A lone glutamate, the only acidic residue of the site, lay among the small, hydrophobic and basic side chains of a set of β-strands and adjoining loops. This surface belonged to a PaaI family thioesterase from Alloalcanivorax, the target against which a nanobody was modified. Every structure and outcome described here was computed, and none was measured.

The target sequence was: MGQFDRIAEMMTPPFLRLLGVETVSIESGRVVSRLPVREALHQQNGYVHAGAVGTLADHTAGAAAGTLLDDAHMPLTAEYKVNMLRPALGVALVCEATVLKAGRALTVAESEVFAEDEQGQRKLIAKATVTLAIVPVR

The starting nanobody was: EVQLVESGGGLVQPGGSLRLSCTASGMISRIIGTGWYRQAPGNQRELAATIFSAGGTLYADSVKGRFTISRDKNTVYLQMNSLKPEDTAVYYCHLGSLNKKYKLEEYWGQGTQVTVSS

The predicted pose of the binder on its target:
Amino acid sequence: MGQFDRIAEMMTPPFLRLLGVETVSIESGRVVSRLPVREALHQQNGYVHAGAVGTLADHTAGAAAGTLLDDAHMPLTAEYKVNMLRPALGVALVCEATVLKAGRALTVAESEVFAEDEQGQRKLIAKATVTLAIVPVR
Amino acid sequence: EVQLVESGGGLVQPGGSLRLSCTASGMISRIIGTGWYRQAPGNQRELAATIFSAGGTLYADSVKGRFTISRDKNTVYLQMNSLKPEDTAVYYCHLGSLNKKYKLEEYWGQGTQVTVSS
């Protein structure tokens, strides 16, 4: 498997496919993803549902952690916290996840989620800290 | 600085039991998880069991049903029943913590030998 083929596959589990998450880039310790907004992702006021924002942030951070692991190990989220900073309004959400600390048993990554408007301008709408346990692949 | 002190290792016959304990001392931020990793000769250090602060547990498939992890304040325990020669390893206590600025700290004990042999 190529260096990041495993991580690209990690970004396409059934739930991420249901949401429509796209991978933008994969680098060592850093993954960027994109979620085109469609009506099915809205909550009752027309913002992107916090669940979709949280899933995007969590999974992208897990992928970033995964880029630092061998194929015998995988990241499993132990906890994450998301701060919603602005309403999630735009044509897409873009998530930039970066590993902050890669320990032997735990990794901490940070996700920044931006809403992109029709002109391509981005605003930070959420920030997450994700703590991942490093476990053997089953 | 946090210090981890393990105890409870030793030599035991197959089918026997041991109880490991690990006590954390020092000033500890918010604990994310604590647990036990083991390393047999020639192998990498691998997860045996972890308990997270919210109470969820993870066990390696090889020990599930035989080992039980528990925590009481700053002490984590590993009850090891029905021990097999394959459980022979150095067992290391691990503690991960996260402060309010999300700085991760990981601490490891010095290890305690568990030997399962006739």

Residues were numbered sequentially along each chain, not by an antibody scheme. In the starting model, binder Arg30 formed a salt bridge with that glutamate, target Glu79. The binder's CDR2 covered a hydrophobic patch on the strands, while its CDR3 and framework met the target loop around Ala105. Each trial changed the best binder so far, called the template, and was judged against it.

The first trial combined G96V and Y102D in CDR3. Gly96 had grazed target Leu106, while Tyr102 had rested on target Thr129 and hydrogen-bonded to target Lys81. The variant ranked far worse and could not be placed on the target with confidence. Valine may have crowded a tight position, or aspartate may have been too short to replace the ring.

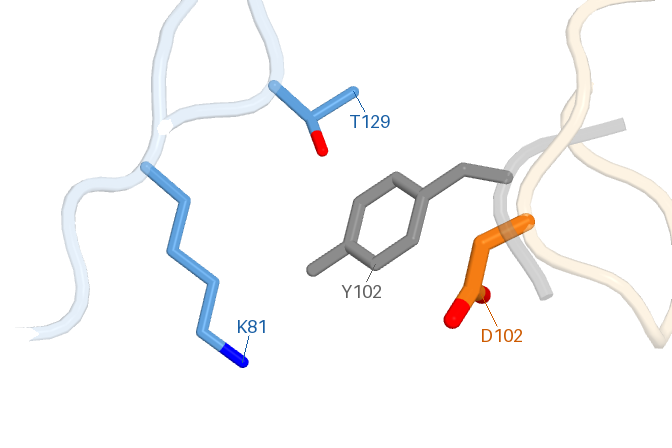
Y102D laid onto the template's pose near target Lys81 and Thr129, with the old side chain gray, the new one orange and target residues blue. Only one of the repeated predictions is pictured each time, with dashes for its possible hydrogen bonds; the discussion ignores those that don't recur across predictions.

The second trial made L58F in CDR2 and L98I in CDR3. Leu58 had packed against target Leu76 and Val135, and Leu98 had brushed target Glu79, Val108 and Thr131. The pair was predicted to be beneficial and entered the template. Phe58 lay against target Val135, Pro136 and Arg138, and binder Tyr59 gained a backbone hydrogen bond to that arginine, although some packing on target Ala105 and Leu106 was lost. Ile98 remained peripheral, so the broader reach of the aromatic ring was a plausible cause, but neither change was tested alone.

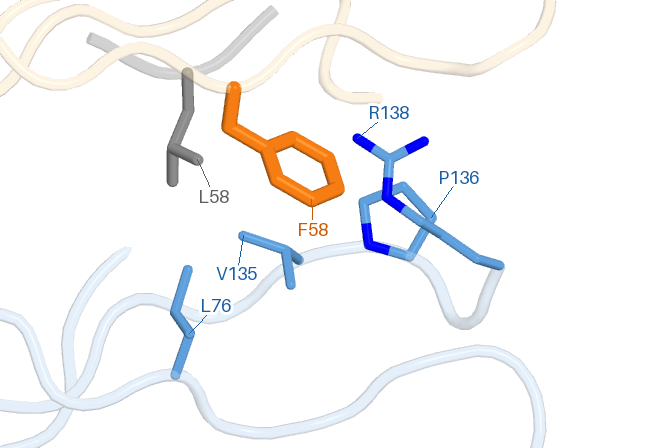
L58F beside target Leu76, Val135, Pro136 and Arg138.

I98N and E106Y followed, both in CDR3. Ile98 had lightly touched target Val108 and Thr131, whereas Glu106 had met target Gly103 and hydrogen-bonded to the backbone of target Arg104, Ala105 and Leu106. The design came out far behind in the prediction, with no dependable binding mode. A carboxylate is well suited to accepting hydrogen bonds from successive backbone amides, an arrangement that tyrosine probably could not reproduce, though the polar asparagine may also have contributed.

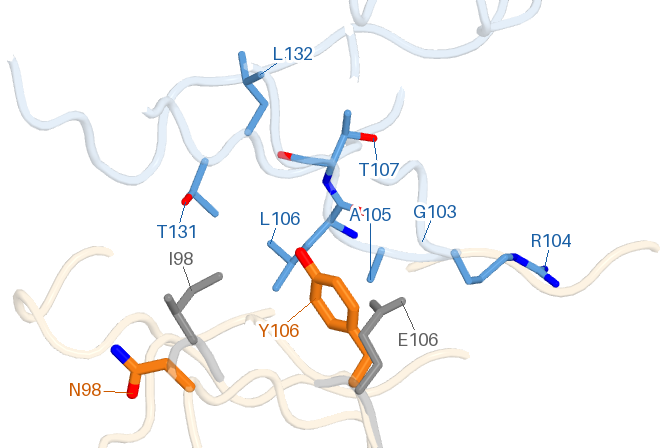
E106Y and I98N laid onto the template's pose, with target Gly103 to Thr107, Thr131 and Leu132.

The fourth trial paired F52G in CDR2 with Y102T. Phe52 had covered target Ala78 and Ala133, and Tyr102 by then contacted only target Thr129. These changes were predicted to be strongly deleterious, and no reliable complex emerged. Alanines leave room on a sheet for a partner's large side chain, so removing the phenyl ring may have left a gap, compounded by the loss of the tyrosine ring.

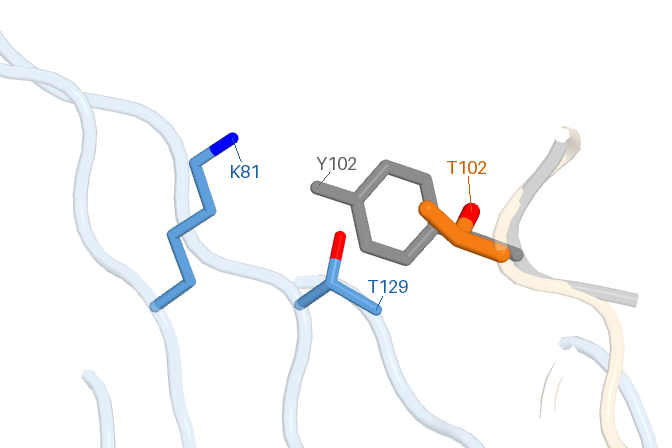
Y102T laid onto the template's pose near target Lys81 and Thr129.

F58Y added a hydroxyl to the binder ring that lay on target Val135, Pro136 and Arg138. It was inferior by the score, and phenylalanine stayed. Tyr58 packed against target Leu76 and Val135 and hydrogen-bonded to the backbone of target Pro136. The new bond apparently did not repay the altered packing or the cost of taking a hydroxyl out of water.

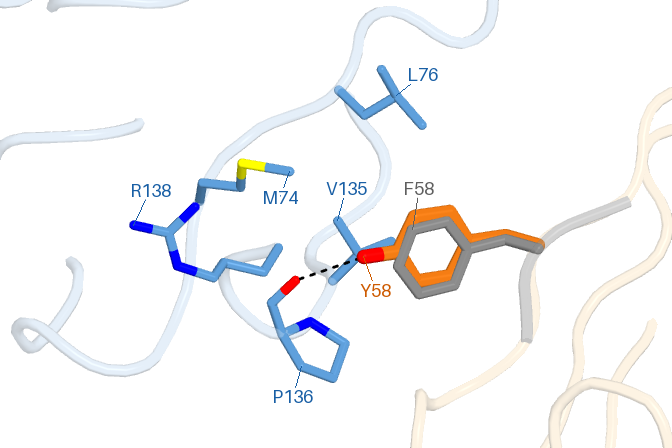
F58Y among target Met74, Leu76, Val135, Pro136 and Arg138.

The sixth trial made F52V and Y59Q in CDR2, where Phe52 had sat over the target's alanine pair and Tyr59 had a backbone hydrogen bond with target Arg138. The result ranked far worse, and its position on the target was uncertain. Since a backbone bond need not depend on the side chain, the smaller residue at position 52 was the likelier cause, although the trial did not separate them.

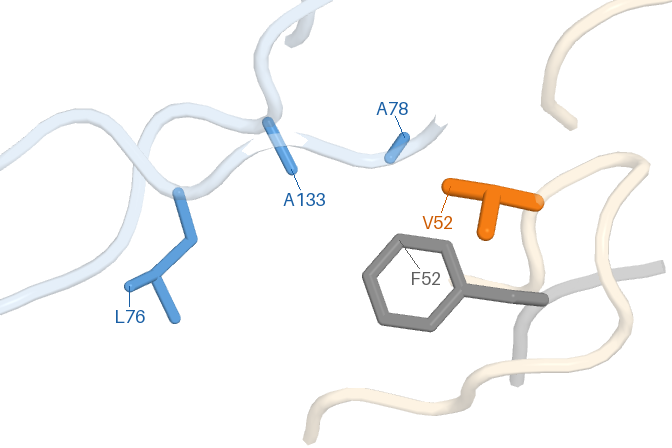
F52V facing target Leu76, Ala78 and Ala133.

L104Q changed a CDR3 leucine that had nestled against target Lys101, Leu106 and Val108. It was predicted to destabilize the complex severely, leaving no credible docked arrangement. Those target residues offered a largely nonpolar surface, including the hydrocarbon stem of the lysine, which probably gave a glutamine amide little in return for its lost water.

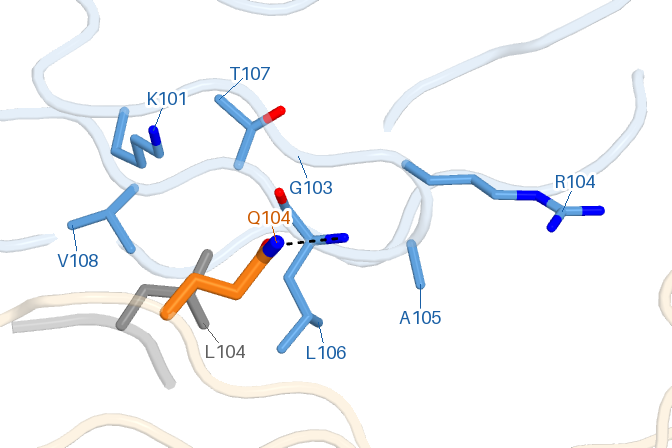
L104Q with target Lys101 and Gly103 to Val108.

In CDR1, I32H replaced an isoleucine that had contacted target Glu79, Leu106 and Thr131. This variant was far inferior by the score, and the prediction did not settle on a binding mode. Although histidine can pair with a glutamate, its flat, polar ring seemed a poor substitute for a branched aliphatic group in this space.

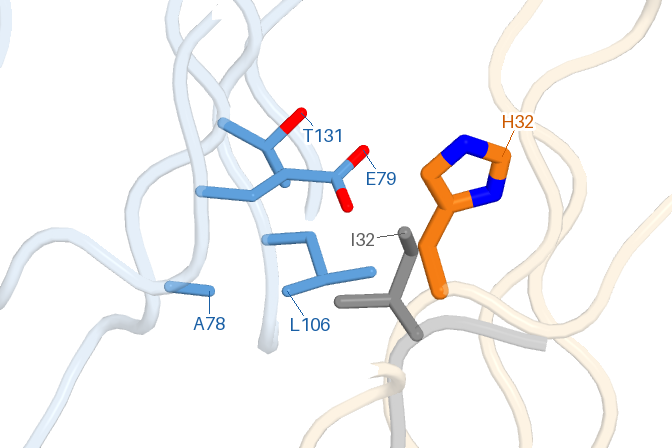
I32H near target Ala78, Glu79, Leu106 and Thr131.

The ninth trial enlarged two CDR3 side chains through Y102W and L104F. The tyrosine had leaned on target Thr129, and the leucine on target Lys101, Leu106 and Val108. Together the changes came out far behind, without a trustworthy model of the complex. Both new residues were hydrophobic, which suggested that size or shape also mattered at one or both positions.

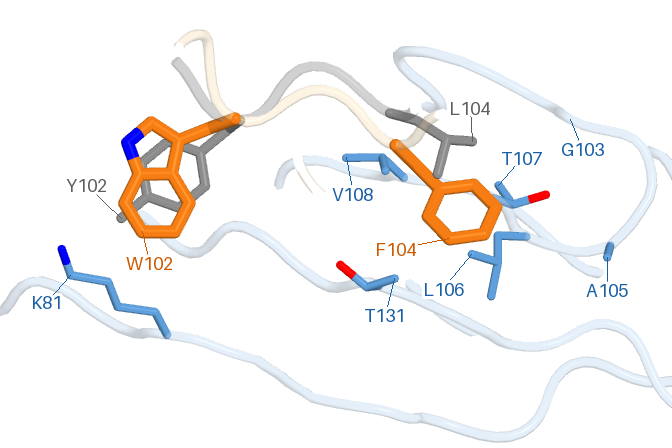
Y102W and L104F laid onto the template's pose, with target residues including Lys81, Leu106, Val108 and Thr131.

H94Y altered the base of CDR3, where histidine had rested against target Ala105. The change was predicted to stabilize the complex and was carried forward. Tyr94 kept the same partner, and binder Phe52 gained a contact with target Leu76. The larger ring may have seated the nanobody better, but the contacts at position 94 did not themselves explain the gain.

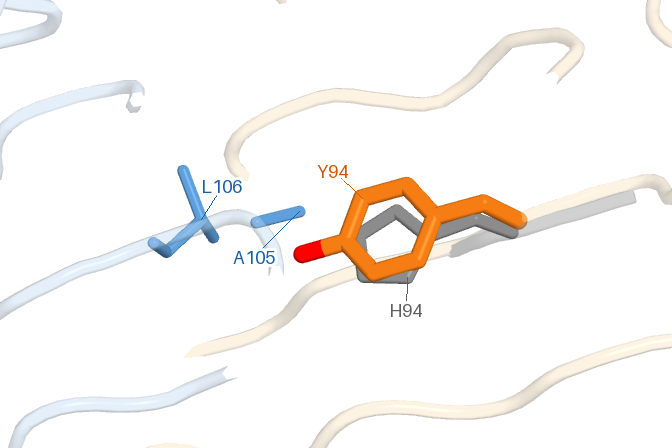
H94Y beside target Ala105 and Leu106.

The eleventh trial joined R30G in CDR1 to the reversion Y94H. Arg30 had formed the salt bridge with target Glu79, and Tyr94 had touched target Ala105. The combination ranked far worse and yielded no convincing placement. Because histidine had been compatible with a defined complex in earlier templates, the lost salt bridge or the flexibility of glycine probably accounted for much of the decline.

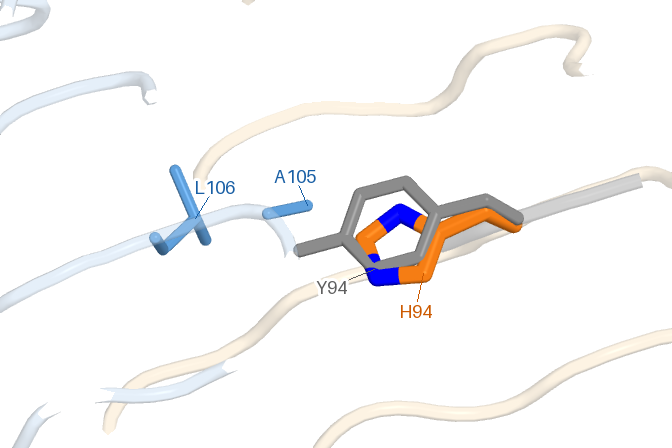
Y94H next to target Ala105 and Leu106.

G33A in CDR1 was then tried with I98V. Gly33 had made no persistent contact with the target, and Ile98 had only skimmed target Val108 and Thr131. This design came out ahead in the prediction and became the template. Ala33 likewise had no steady partner, while Val98 lightly touched target Glu79, Val108 and Thr131. Such marginal contacts offered no clear explanation, although alanine may have stiffened CDR1 or valine eased the fit of CDR3.

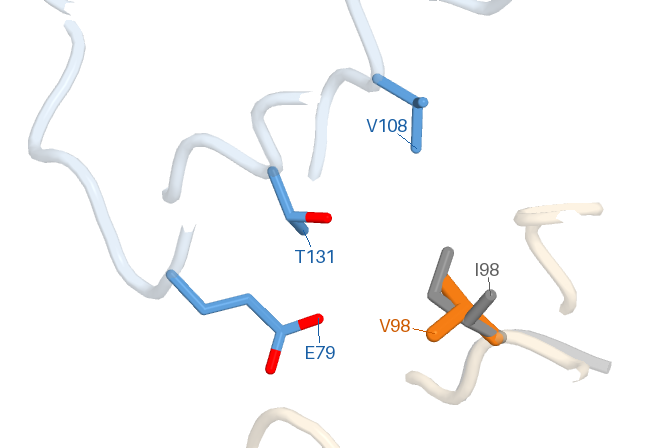
I98V near target Glu79, Val108 and Thr131.

The thirteenth trial changed both CDR2 phenylalanines, through F52I and F58Y. Phe52 had covered target Ala78 and Ala133, and Phe58 target Val135, Pro136 and Arg138. The pair was predicted to be strongly deleterious. Ile52 met target Leu76, Ala133 and Val135 but not Ala78, while Tyr58 kept its predecessor's partners and added target Leu76. Framework contacts shifted around target Arg104, and binder Asp61 lost a salt bridge that it had made with target Arg138 in the template. F58Y alone had cost less on an earlier template, suggesting that the loss of the ring at position 52 added to the penalty.

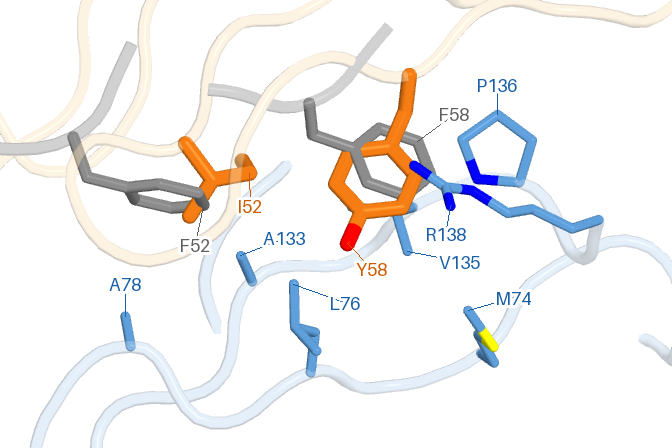
F58Y and F52I with target residues including Leu76, Ala78, Ala133, Val135, Pro136 and Arg138.

Y94I exchanged the binder ring lying on target Ala105 for a branched aliphatic side chain. By the score it was far inferior. Ile94 still reached that alanine, and binder Glu106 gained a contact with it, so the contacts did not account for the result. Ring shape may have mattered for supporting the base of CDR3.

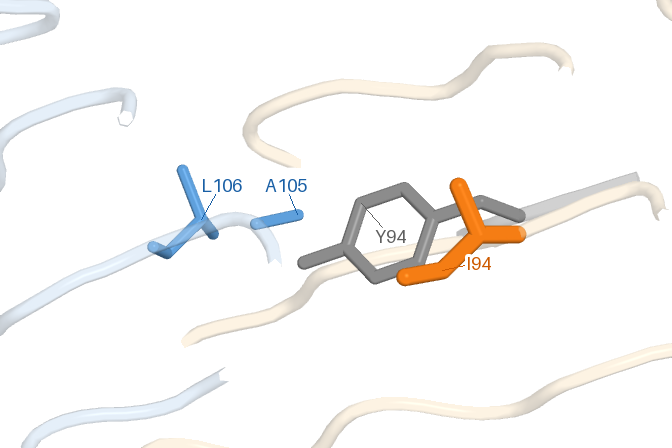
Y94I beside target Ala105 and Leu106.

The fifteenth trial combined Y94R with S97Q in CDR3. Tyr94 had packed against target Ala105, and Ser97 had just reached target Leu106. A large destabilization was predicted, with no well-defined complex. Arginine would have brought positive charge near the loop bearing target Arg104, but the longer glutamine could also have interfered.

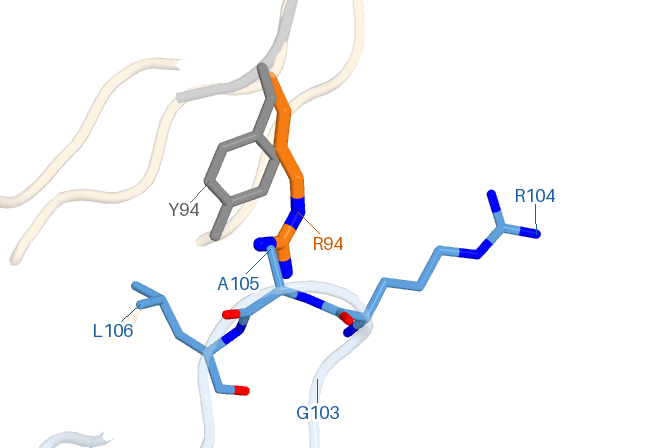
Y94R laid onto the template's pose near target Gly103 to Leu106.

Y94I was next paired with L104T, replacing the tyrosine on target Ala105 and the leucine on target Lys101 and Leu106. The variant ranked far worse and could not be docked reliably. Y94I had been costly alone, and the short, polar threonine probably also left the nonpolar patch poorly covered, in keeping with the result for glutamine.

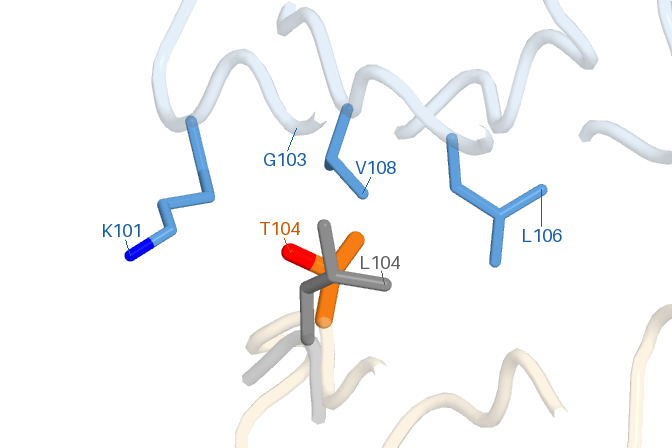
L104T with target Lys101, Gly103, Leu106 and Val108.

G96W put tryptophan in place of the CDR3 glycine that had made glancing contact with target Leu106. It came out far behind in the prediction, and its orientation on the target was unresolved. Consistent with the earlier trial containing G96V, this suggested that the position lacked room for a bulky side chain or needed the backbone freedom of glycine.

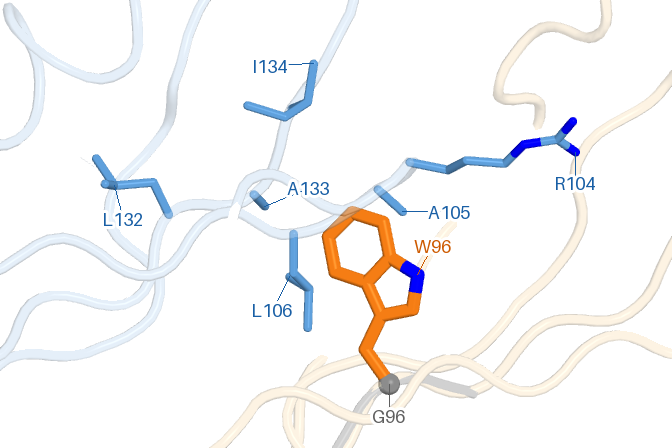
G96W laid onto the template's pose, with target Arg104 to Leu106 and Leu132 to Ile134.

The eighteenth trial made R30S and Y94H, changing the arginine paired with target Glu79 and the tyrosine on target Ala105. It ranked worse, and the template was retained. Ser30 had no lasting target contact and His94 stayed on the alanine, while binder Phe58, Val98 and Glu106 gained packing on target Leu76, Val108 and Ala105, respectively. These additions apparently did not offset the loss of the salt bridge and the tyrosine. The decline was milder than with glycine at position 30, perhaps because serine better preserved the loop, although the templates also differed.

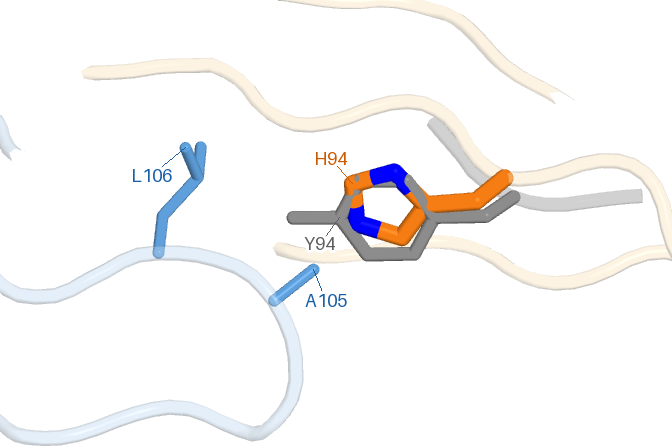
Y94H with target Ala105 and Leu106.

The best design overall was that of the twelfth trial, which differed from the start by G33A, L58F, H94Y and L98V. It ranked far better than the starting nanobody, and its interface was predicted with confidence.

Its sequence was: EVQLVESGGGLVQPGGSLRLSCTASGMISRIIATGWYRQAPGNQRELAATIFSAGGTFYADSVKGRFTISRDKNTVYLQMNSLKPEDTAVYYCYLGSVNKKYKLEEYWGQGTQVTVSS

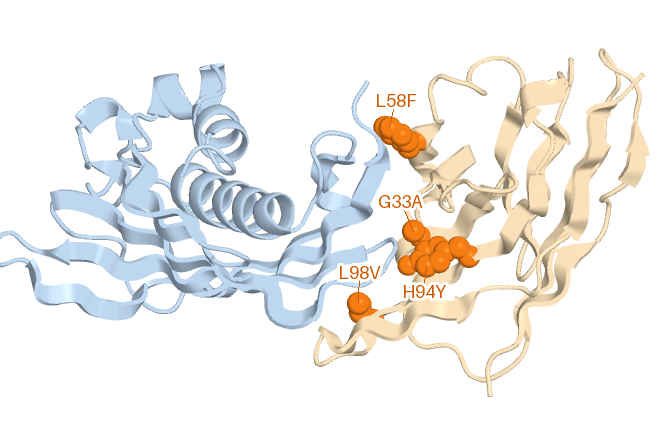
The whole final complex, with the target pale blue, the binder pale orange and the side chains that differ from the start as orange spheres.

Against this target, the predictions favored closely fitted hydrophobic packing bordered by polar anchors. The preferred aromatic residues of the binder were Phe52 over target Ala78 and Ala133, Phe58 along target Val135, Pro136 and Arg138, and Tyr94 on target Ala105. Aliphatic side chains suited the surface around target Leu106, where the binder supplied Ile32 and Leu104 and kept Gly96. The polar anchors were binder Arg30 with target Glu79, binder Glu106 with the backbone of target Arg104 to Leu106, and binder Tyr59 and Asp61 with target Arg138. Support for binder Arg30, Phe52, Tyr59 and Glu106, as for Ala33, Val98 and the Tyr102 on target Thr129, came only from paired changes, and Asp61 was never varied.

The predictions disfavored polar replacements at binder positions 32 and 104, bulk at 96, a hydroxyl on the ring at 58, and every design lacking an aromatic ring at 52 or 94. They favored keeping the polar anchors and matching side-chain shape to the surface, since an added contact or hydrogen bond did not by itself make a design rank better.